Researcher: The target is a glutathione S-transferase 1-like protein from Ditrysia, and the binder is a nanobody, with residues numbered sequentially along each chain.

Target sequence: MGAGGSKTVITSTLKHCTLWKADRCPACRAVMMALDAMNLSITEIDINMDKGEHRTPEMAVMNPIQTLPIFKDRELVLCDSHAINTYLASRYNNCGQLLPVDPGGRAIVDQLLHFNSGVLCPLYRSAAYPIMHENCNFVMPQQVSGIQSAYSDLECMLVGRTWLGGSWPTLADISIAATVSTLHILVPIDKSKYPRLSSWLYRMSEELFYITANKKGLGEFSRRIDSGCVCDEKEFKCPRTSIGRRLGAVTSETENK

Starting nanobody: QVQLQESGGGLVQAGGSLRLSCTYSGQIYKNSLIGWFRQAPGKERETVATIPLGISGSQYADAVKGRFTISRDNAKDTVYLEMNSLKPEDTAVYYCASTPGGYRARDFTNWGQGTQVTVSS

Folding the sequences together gives this model.
């Protein structure tokens, strides 16, 4: 007799929740990964950022800053991925494994989320925006140095740890993986200098929620970076491969393991 | 609801090894947590190890760290407890339990019948 003779996998559907998102946006992917890890299904609306759909008057009513992601649960509207994820975990996942209920564990996750918002996300925006919207086809050396300094910080935080947040991946691991996997495309993680960070990202890349919710959007980001340099002429400006991008693509980093 | 069945208990000499299996069936969420617990006679039930079904990672009680390993095989709907370097104080009835999963579940509410582990000196 097999006690496991029949099994039904159930996803919790939240009918009054909506997420407006773009897959190439790391903050959006952090929410999408968290939803998958919490086994939550909500309505997701794809927003074309290249057509400016995130900047319409209708979207501005919900989010005056006109950023993605935007999340709505009945009358509640949230516009920050970390706020969205901690709300979802608290409201719909009873905090679960992803957000500790004890004050110490919660504080560790909170401080890591602040590192993501205060250090990693600004580095991402500074490096990516000129490539996507201006006549720049490489990551500036100062931006490379800043990103590598943040990799060094994360390397130190991983001493004696398998996951940033604890015994298993937390919301901090999810959010930082979304940002770091995107930074890795711009400035590849040197495995010899940052072995713990490289191994951690590889472990994150093996998670089902990462495969389901992060991998496609990383591909879209990579293609956008490759095609997003705006040049008024077809002149060769600077190879994007000279600083960070070519090294990652040629050397087969975490995504190719 | 989920149903849990333990197996693999028995008598073993101190320093020996034993592998427990917990097969689960019925309705299960991928965000469920499976745990091994034990209860010696006259003592309270205590957590031994826990493992999520849908993400990586595991957690252990201090008394078993380095000696016990919890693992899962989702294709076989089975969670294992590899017990090495067994000591007489590991003698107990070992239970497998799960959280119900979903968005409201955090307590272990579904329990197996238990399997006896006896470690002789």
């Amino acid at each position: 007799m097999g006690a496991g003779g029949s099994k039904t996998v159930i996803t919790s559907t939240l009918k009054h929740c909506t997420l407006w998102k773009a897959d190439r946006c790391p903050a959006c992917r952090a929410v999408m990964m968290a939803l998958d890890a919490m086994n939550l299904s909500i309505t997701e609306i794809d927003i074309n950022m290249d057509k400016g759909e995130h900047r319409t008057p209708e979207m501005a009513v919900m989010n005056p800053i006109q950023t993605l992601p935007i999340f709505k649960d009945r009358e509640l509207v949230l516009c920050d991925s970390h706020a969205i994820n901690t709300y979802l975990a608290s409201r719909y996942n009873n905090c679960g494994q992803l957000l500790p209920v004890d004050p110490g564990g919660r504080a560790i996750v909170d401080q890591l989320l602040h590192f993501n918002s205060g250090v990693l996300c600004p580095l991402y925006r500074s490096a990516a925006y000129p490539i996507m919207h201006e006549n720049c086809n490489f990551v500036m050396p100062q931006q490379v140095s800043g990103i590598q300094s943040a990799y060094s910080d994360l390397e130190c935080m991983l001493v004696g740890r398998t996951w940033l947040g604890g015994s298993w991946p937390t919301l901090a691991d999810i959010s930082i993986a979304a940002t770091v996997s995107t930074l890795h495309i711009l400035v590849p993680i040197d495995k010899s200098k940052y072995p713990r960070l490289s191994s951690w990202l590889y472990r994150m890349s093996e998670e089902l929620f990462y495969i389901t919710a992060n991998k496609k959007g990383l591909g879209e980001f990579s293609r956008r970076i490759d095609s997003g340099c705006v040049c008024d002429e077809k002149e060769f400006k600077c190879p994007r491969t000279s600083i960070g991008r070519r090294l990652g693509a040629v050397t087969s980093e975490t995504e190719n393991k | 609801q989920v149903q849990l069945q333990e197996s693999g208990g028995g008598l073993v000499q101190a320093g020996g090894s034993l592998r427990l299996s917990c097969t689960y069936s019925g309705q299960i969420y991928k965000n469920s947590l499976i745990g091994w617990f034990r209860q010696a006679p006259g003592k309270e039930r205590e957590t031994v190890a826990t493992i999520p079904l849908g993400i990586s990672g595991s957690q252990y009680a201090d008394a078993v760290k380095g000696r016990f390993t919890i693992s899962r095989d989702n294709a076989k709907d089975t969670v294992y407890l590899e017990m090495n370097s067994l000591k007489p104080e590991d003698t107990a009835v070992y239970y497998c339990a799960s959280t119900p999963g979903g968005y409201r579940a955090r307590d272990f509410t579904n329990w197996g019948q238990g399997t006896q582990v006896t470690v002789s000196s």

Where is the site?

Modeller: It spans the target's N-terminal stretch and nearby helices and loops. The structures and outcomes here are predictions rather than measurements, and real binding may differ.

Researcher: The first trial puts alanine in place of Pro52 in CDR2, with aspartate in place of Gly102 and glutamate in place of Tyr103 in CDR3. What happens?

Modeller: Predicted affinity falls, so the starting design remains the baseline. There, Pro52 rests against target Trp168, Gly102 grazes the surface, and Tyr103 lies against target Ser12, Leu14 and Tyr92. A charge may suit that partly hydrophobic patch poorly, but the variant cannot be placed reliably, and no replacement can be singled out.

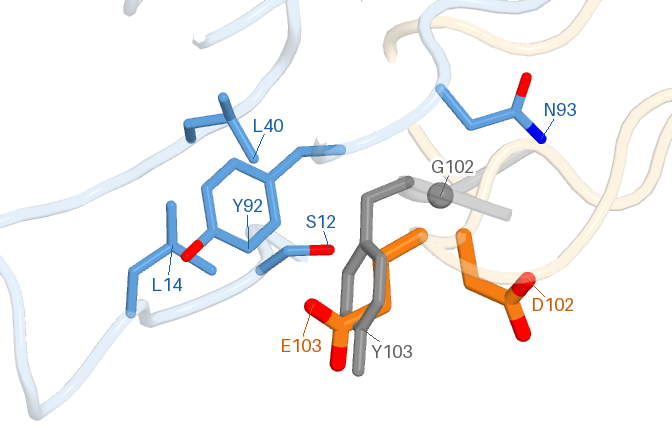
Glutamate in place of Tyr103 and aspartate in place of Gly102, with old side chains gray, new ones orange, and target residues including Ser12, Leu14 and Tyr92 blue. The close-ups each come from a single predicted structure, whose polar contacts are dashed; the text counts only contacts that most of the models share.

Researcher: What about leucine in place of Ile28 and methionine in place of Tyr29 in CDR1, with tyrosine in place of Ile55 in CDR2?

Modeller: That is predicted to weaken binding. In the baseline, Ile28 pairs its backbone with target Thr8 and Ile10, Tyr29 leans on that same isoleucine, and Ile55 meets target Trp168 and Phe209. Different shapes might disturb this fit, though the new contacts are uncertain.

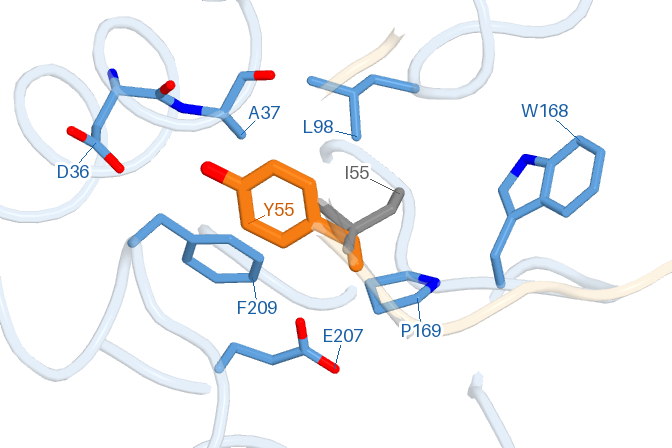
Tyrosine in place of Ile55, overlaid on the earlier pose near target Trp168 and Phe209.

Researcher: And lysine in place of Asn31, asparagine in place of Gln59 and histidine in place of Ala105, one in each CDR?

Modeller: Predicted affinity falls. Asn31 hydrogen-bonds to target Asn93 and the backbone of target Met38, Gln59 touches target Ser167 and Trp168, and Ala105 hardly reaches the target. A long, charged lysine probably cannot reproduce asparagine's bonds, but there is no dependable structure to confirm that.

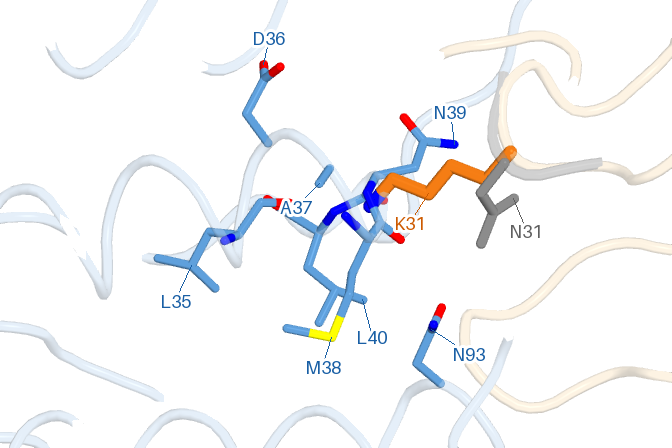
Lysine in place of Asn31, superimposed on the earlier pose near target Met38 and Asn93.

Researcher: What does valine in place of Ile55 do alone?

Modeller: It is predicted to weaken binding, and the nanobody's position becomes uncertain. Valine is a carbon shorter, so this position may need more reach to meet the hydrophobic surface around target Trp168 and Phe209.

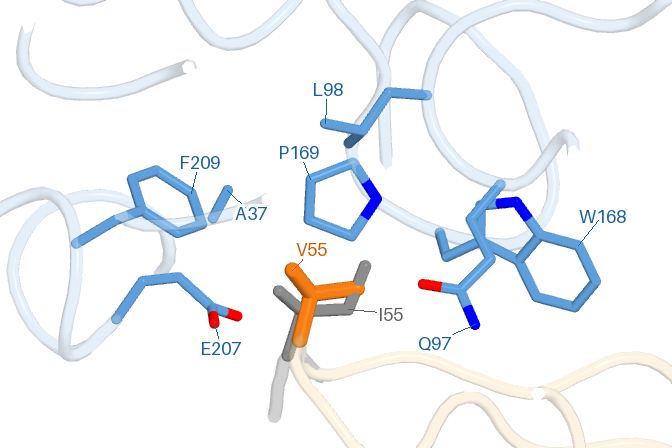
Valine in place of Ile55, beside target Trp168 and Phe209.

Researcher: How about asparagine in place of Gly26 in CDR1 and aspartate in place of Ser58 in CDR2?

Modeller: Predicted affinity falls, leaving the baseline as it is. Gly26 makes a backbone hydrogen bond with target Thr8, while Ser58 only brushes target Ser167 and Trp168. Glycine's flexibility may help the backbone pairing, but with no trustworthy pose the cause stays open.

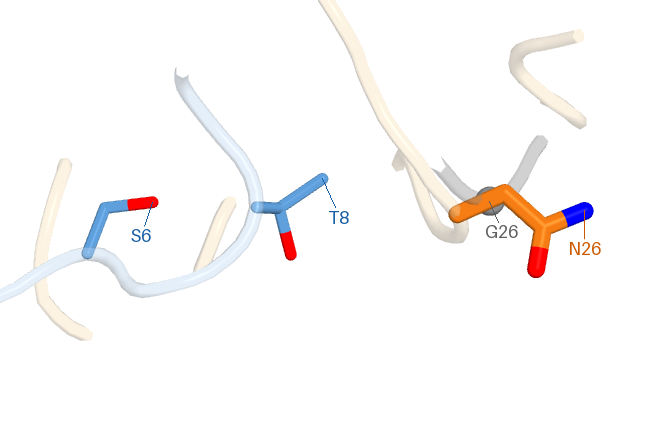
Asparagine in place of Gly26, near target Ser6 and Thr8.

Researcher: What follows from histidine in place of Ser58 and alanine in place of Tyr103?

Modeller: Predicted affinity rises, and this becomes the baseline. His58 gains a backbone hydrogen bond with target Ser167. Ala103 stays against target Tyr92 while giving up target Ser12 and Leu14, so the binder's aromatic ring appears dispensable here. Either replacement could account for the gain.

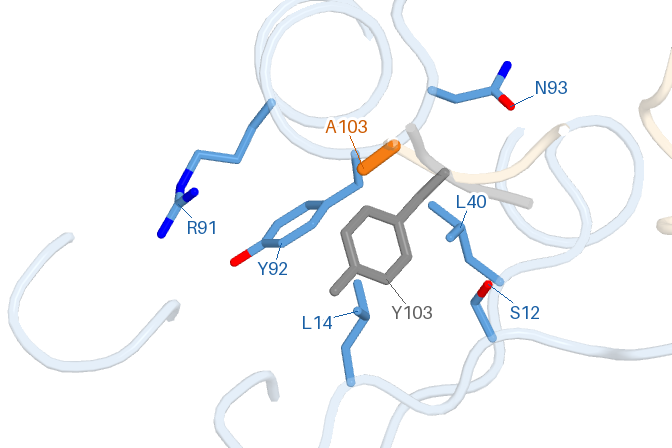
Alanine in place of Tyr103, with target Ser12, Leu14 and Tyr92.

Researcher: And asparagine in place of Gly54, in CDR2?

Modeller: This replacement is predicted to strengthen binding and is kept. Glycine has no consistent contact, whereas asparagine hydrogen-bonds to the backbone of target Ala37. An amide reaching an available backbone group plausibly explains the gain, even though the bond between binder His58 and target Ser167 disappears.

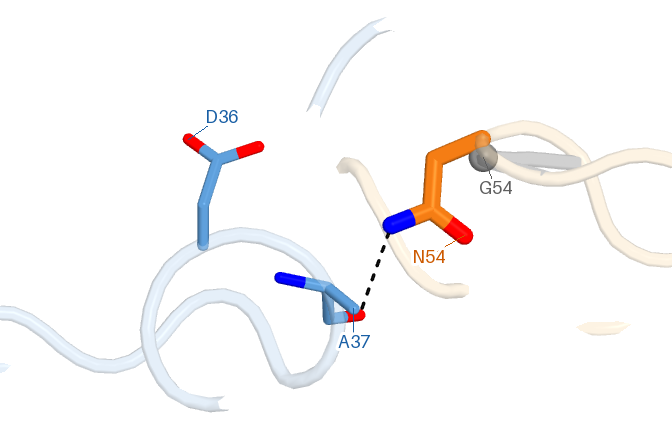
Asparagine in place of Gly54, beside target Asp36 and Ala37.

Researcher: Next come valine in place of Ile28, proline in place of Lys30 and methionine in place of Ile55. How do they fare?

Modeller: Predicted affinity rises, and all three carry forward. Val28 preserves the backbone pairing. In the same loop, Pro30 gives up lysine's salt bridge to target Asp36, but nestles against target Val9 as well as Asn39. Met55 leaves target Trp168, keeps Phe209 and adds Gln97, Leu98 and Pro169. Its longer, flexible chain fits the idea that reach matters, although its contribution is not isolated. Binder His58 also regains its bond to target Ser167, while binder Gln59 loses one to that residue.

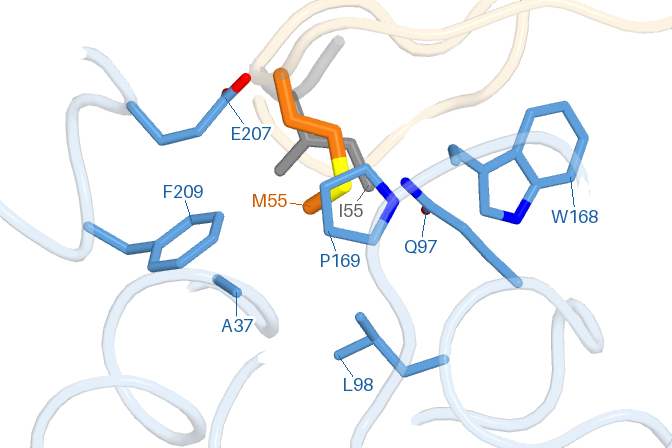
Methionine in place of Ile55, among target Gln97, Leu98, Pro169 and Phe209.

Researcher: What of serine in place of His58, aspartate in place of Gly102 and glycine in place of Arg104?

Modeller: Together they are predicted to strengthen binding, giving a new baseline. Arg104, in CDR3, sits near target Arg91, so removing its positive charge may relieve repulsion. Gly104 and Asp102 only skim the target, and Ser58 loses the backbone bond. Elsewhere, binder Asn31 and Gly57 gain hydrogen bonds to target Asn39 and Gln97 respectively, while some packing against target Trp168 and Gln97 goes. The credit cannot be divided among the replacements.

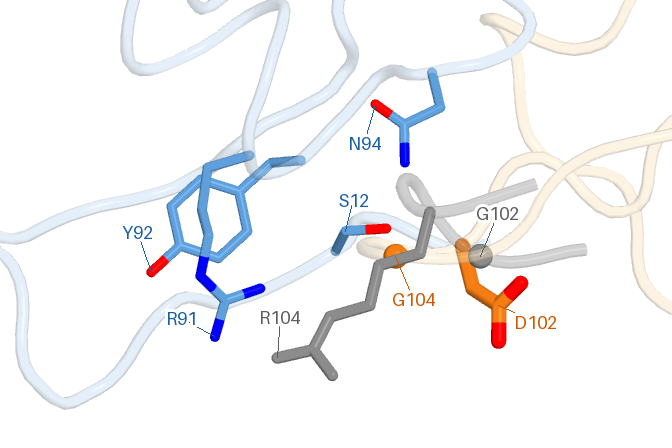
Glycine in place of Arg104 and aspartate in place of Gly102, near target Ser12, Arg91 and Tyr92.

Researcher: And isoleucine in place of Gln27, histidine in place of Asn31 and histidine in place of Pro52?

Modeller: Predicted affinity falls sharply. In the baseline, Gln27 rests on target Ile10, Pro52 scarcely meets target Gln97, and Asn31 hydrogen-bonds to target Met38, Asn39 and Asn93. Disrupting that network is a plausible cause, but the variant has no reliable placement and the other replacements may contribute.

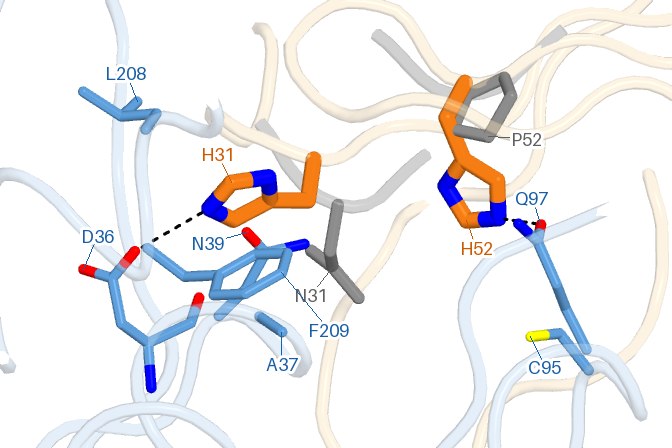
Histidines in place of Asn31 and Pro52, with target Asn39, Cys95 and Gln97.

Researcher: What about tryptophan in place of Asn31 by itself?

Modeller: It is predicted to weaken binding greatly. The new contacts are unclear, but the loss belongs to this position. I infer that a bulky ring cannot fit where a compact amide links the target's Met38 and Asn39 segment to its Asn93. The lysine and histidine trials are consistent with that.

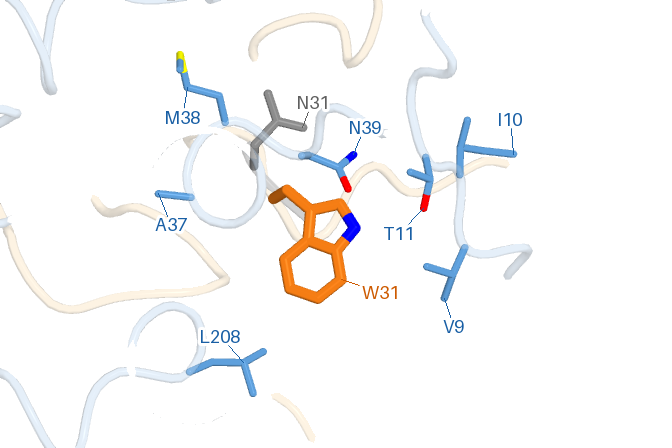
Tryptophan in place of Asn31, near target Val9, Met38 and Asn39.

Researcher: How do methionine in place of Gly57 in CDR2 and lysine in place of Asp107 in CDR3 do?

Modeller: Predicted affinity falls steeply. Met57 lies against target Gln97, Trp168 and Pro169, but glycine's backbone bond to that glutamine is gone. Binder Ser25, Met55 and Ser56 each lose some packing, though binder Asn31 gains a bond to target Asn94. The added bulk may unsettle its neighbours. Neither residue at binder position 107 makes steady contact, yet the charge reversal could also matter.

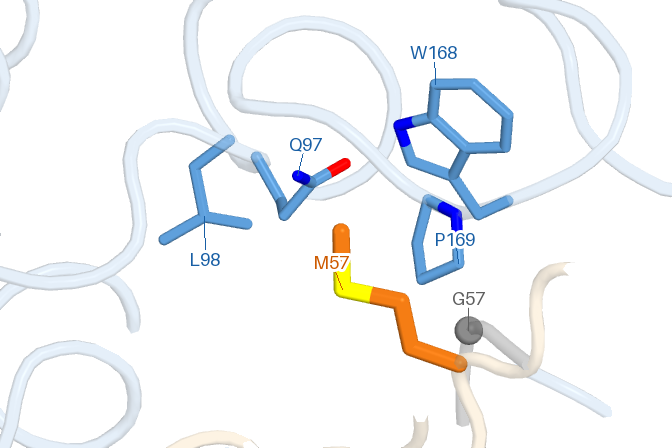
Methionine in place of Gly57, beside target Gln97, Trp168 and Pro169.

Researcher: And lysine in place of Gly26, isoleucine in place of Pro30 and asparagine in place of Thr99?

Modeller: That set is predicted to weaken binding severely. In the baseline, Gly26 pairs with the backbone of target Ser6 and Thr8, Pro30 touches target Val9 and Asn39, and Thr99 in CDR3 meets target Cys95. Losing both glycine and proline could reshape CDR1, though the variant's pose is too uncertain to tell.

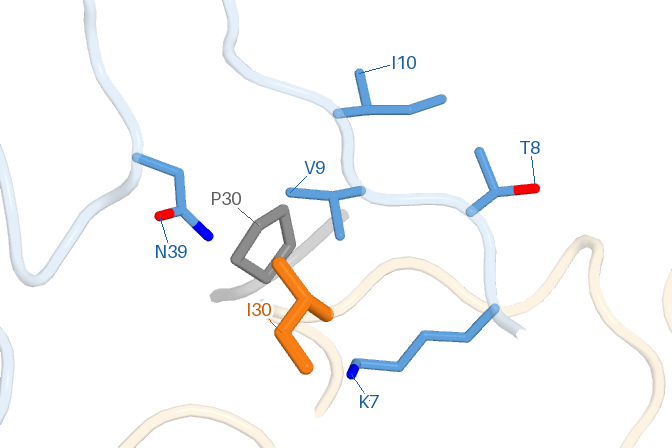
Isoleucine in place of Pro30, near target Val9 and Asn39.

Researcher: What does lysine in place of Arg106, in CDR3, do?

Modeller: Predicted affinity is essentially unchanged, so the baseline keeps arginine. Both long, positive side chains lie against target Asn94, suggesting that this contact does not need arginine's particular head group.

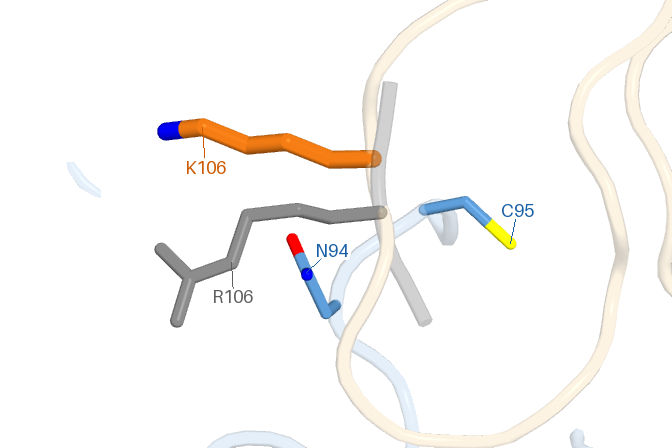
Lysine in place of Arg106, beside target Asn94 and Cys95.

Researcher: And tyrosine in place of Met55, with tyrosine in place of Asp107?

Modeller: There is a large fall in predicted affinity. Met55 fits against target Leu98, Pro169 and Phe209, whereas Asp107 has no lasting contact. A rigid ring may fit that patch poorly, but both trials with Tyr55 include other replacements and neither gives a reliable pose.

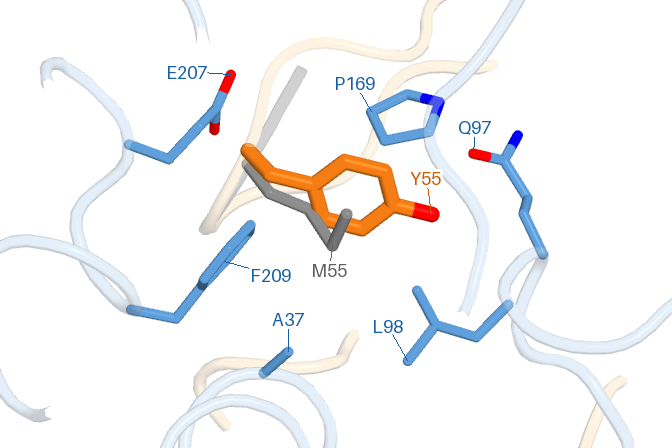
Tyrosine in place of Met55, laid over the earlier pose near target Leu98, Pro169 and Phe209.

Researcher: Which design is best overall?

Modeller: The one from the ninth trial, which differs from the start by Val28, Pro30, Asn54, Met55, Asp102, Ala103 and Gly104. Its predicted affinity is far higher, and its interface is modelled with confidence.

Final nanobody: QVQLQESGGGLVQAGGSLRLSCTYSGQVYPNSLIGWFRQAPGKERETVATIPLNMSGSQYADAVKGRFTISRDNAKDTVYLEMNSLKPEDTAVYYCASTPGDAGARDFTNWGQGTQVTVSS

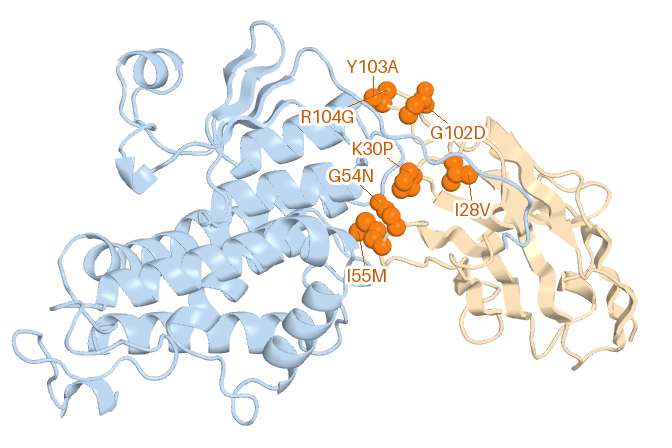
The final complex, with the target pale blue, the binder pale orange and side chains that differ from the start as orange spheres.

Researcher: So what does this target want from a binder?

Modeller: The predictions favor a CDR1 that pairs its backbone with the target's N-terminal stretch through Gly26 and Val28, and a compact amide at binder position 31. In CDR2, they favor asparagine at 54 to reach the backbone of target Ala37, and a long, flexible hydrophobic chain at 55 for target Leu98, Pro169 and Phe209. Binder Ser56 and Gly57 add hydrogen bonds to target Glu207 and Gln97. In CDR3, small residues at 103 and 104 suit the surface around target Arg91 and Tyr92, and either arginine or lysine serves at 106.

The clearest things to avoid in the binder are bulk at 31 and a shortened chain at 55. Less certainly, since those replacements come in combinations, the predictions discourage tyrosine at 55, replacing Gly26 or Gly57, and positive charge near target Arg91.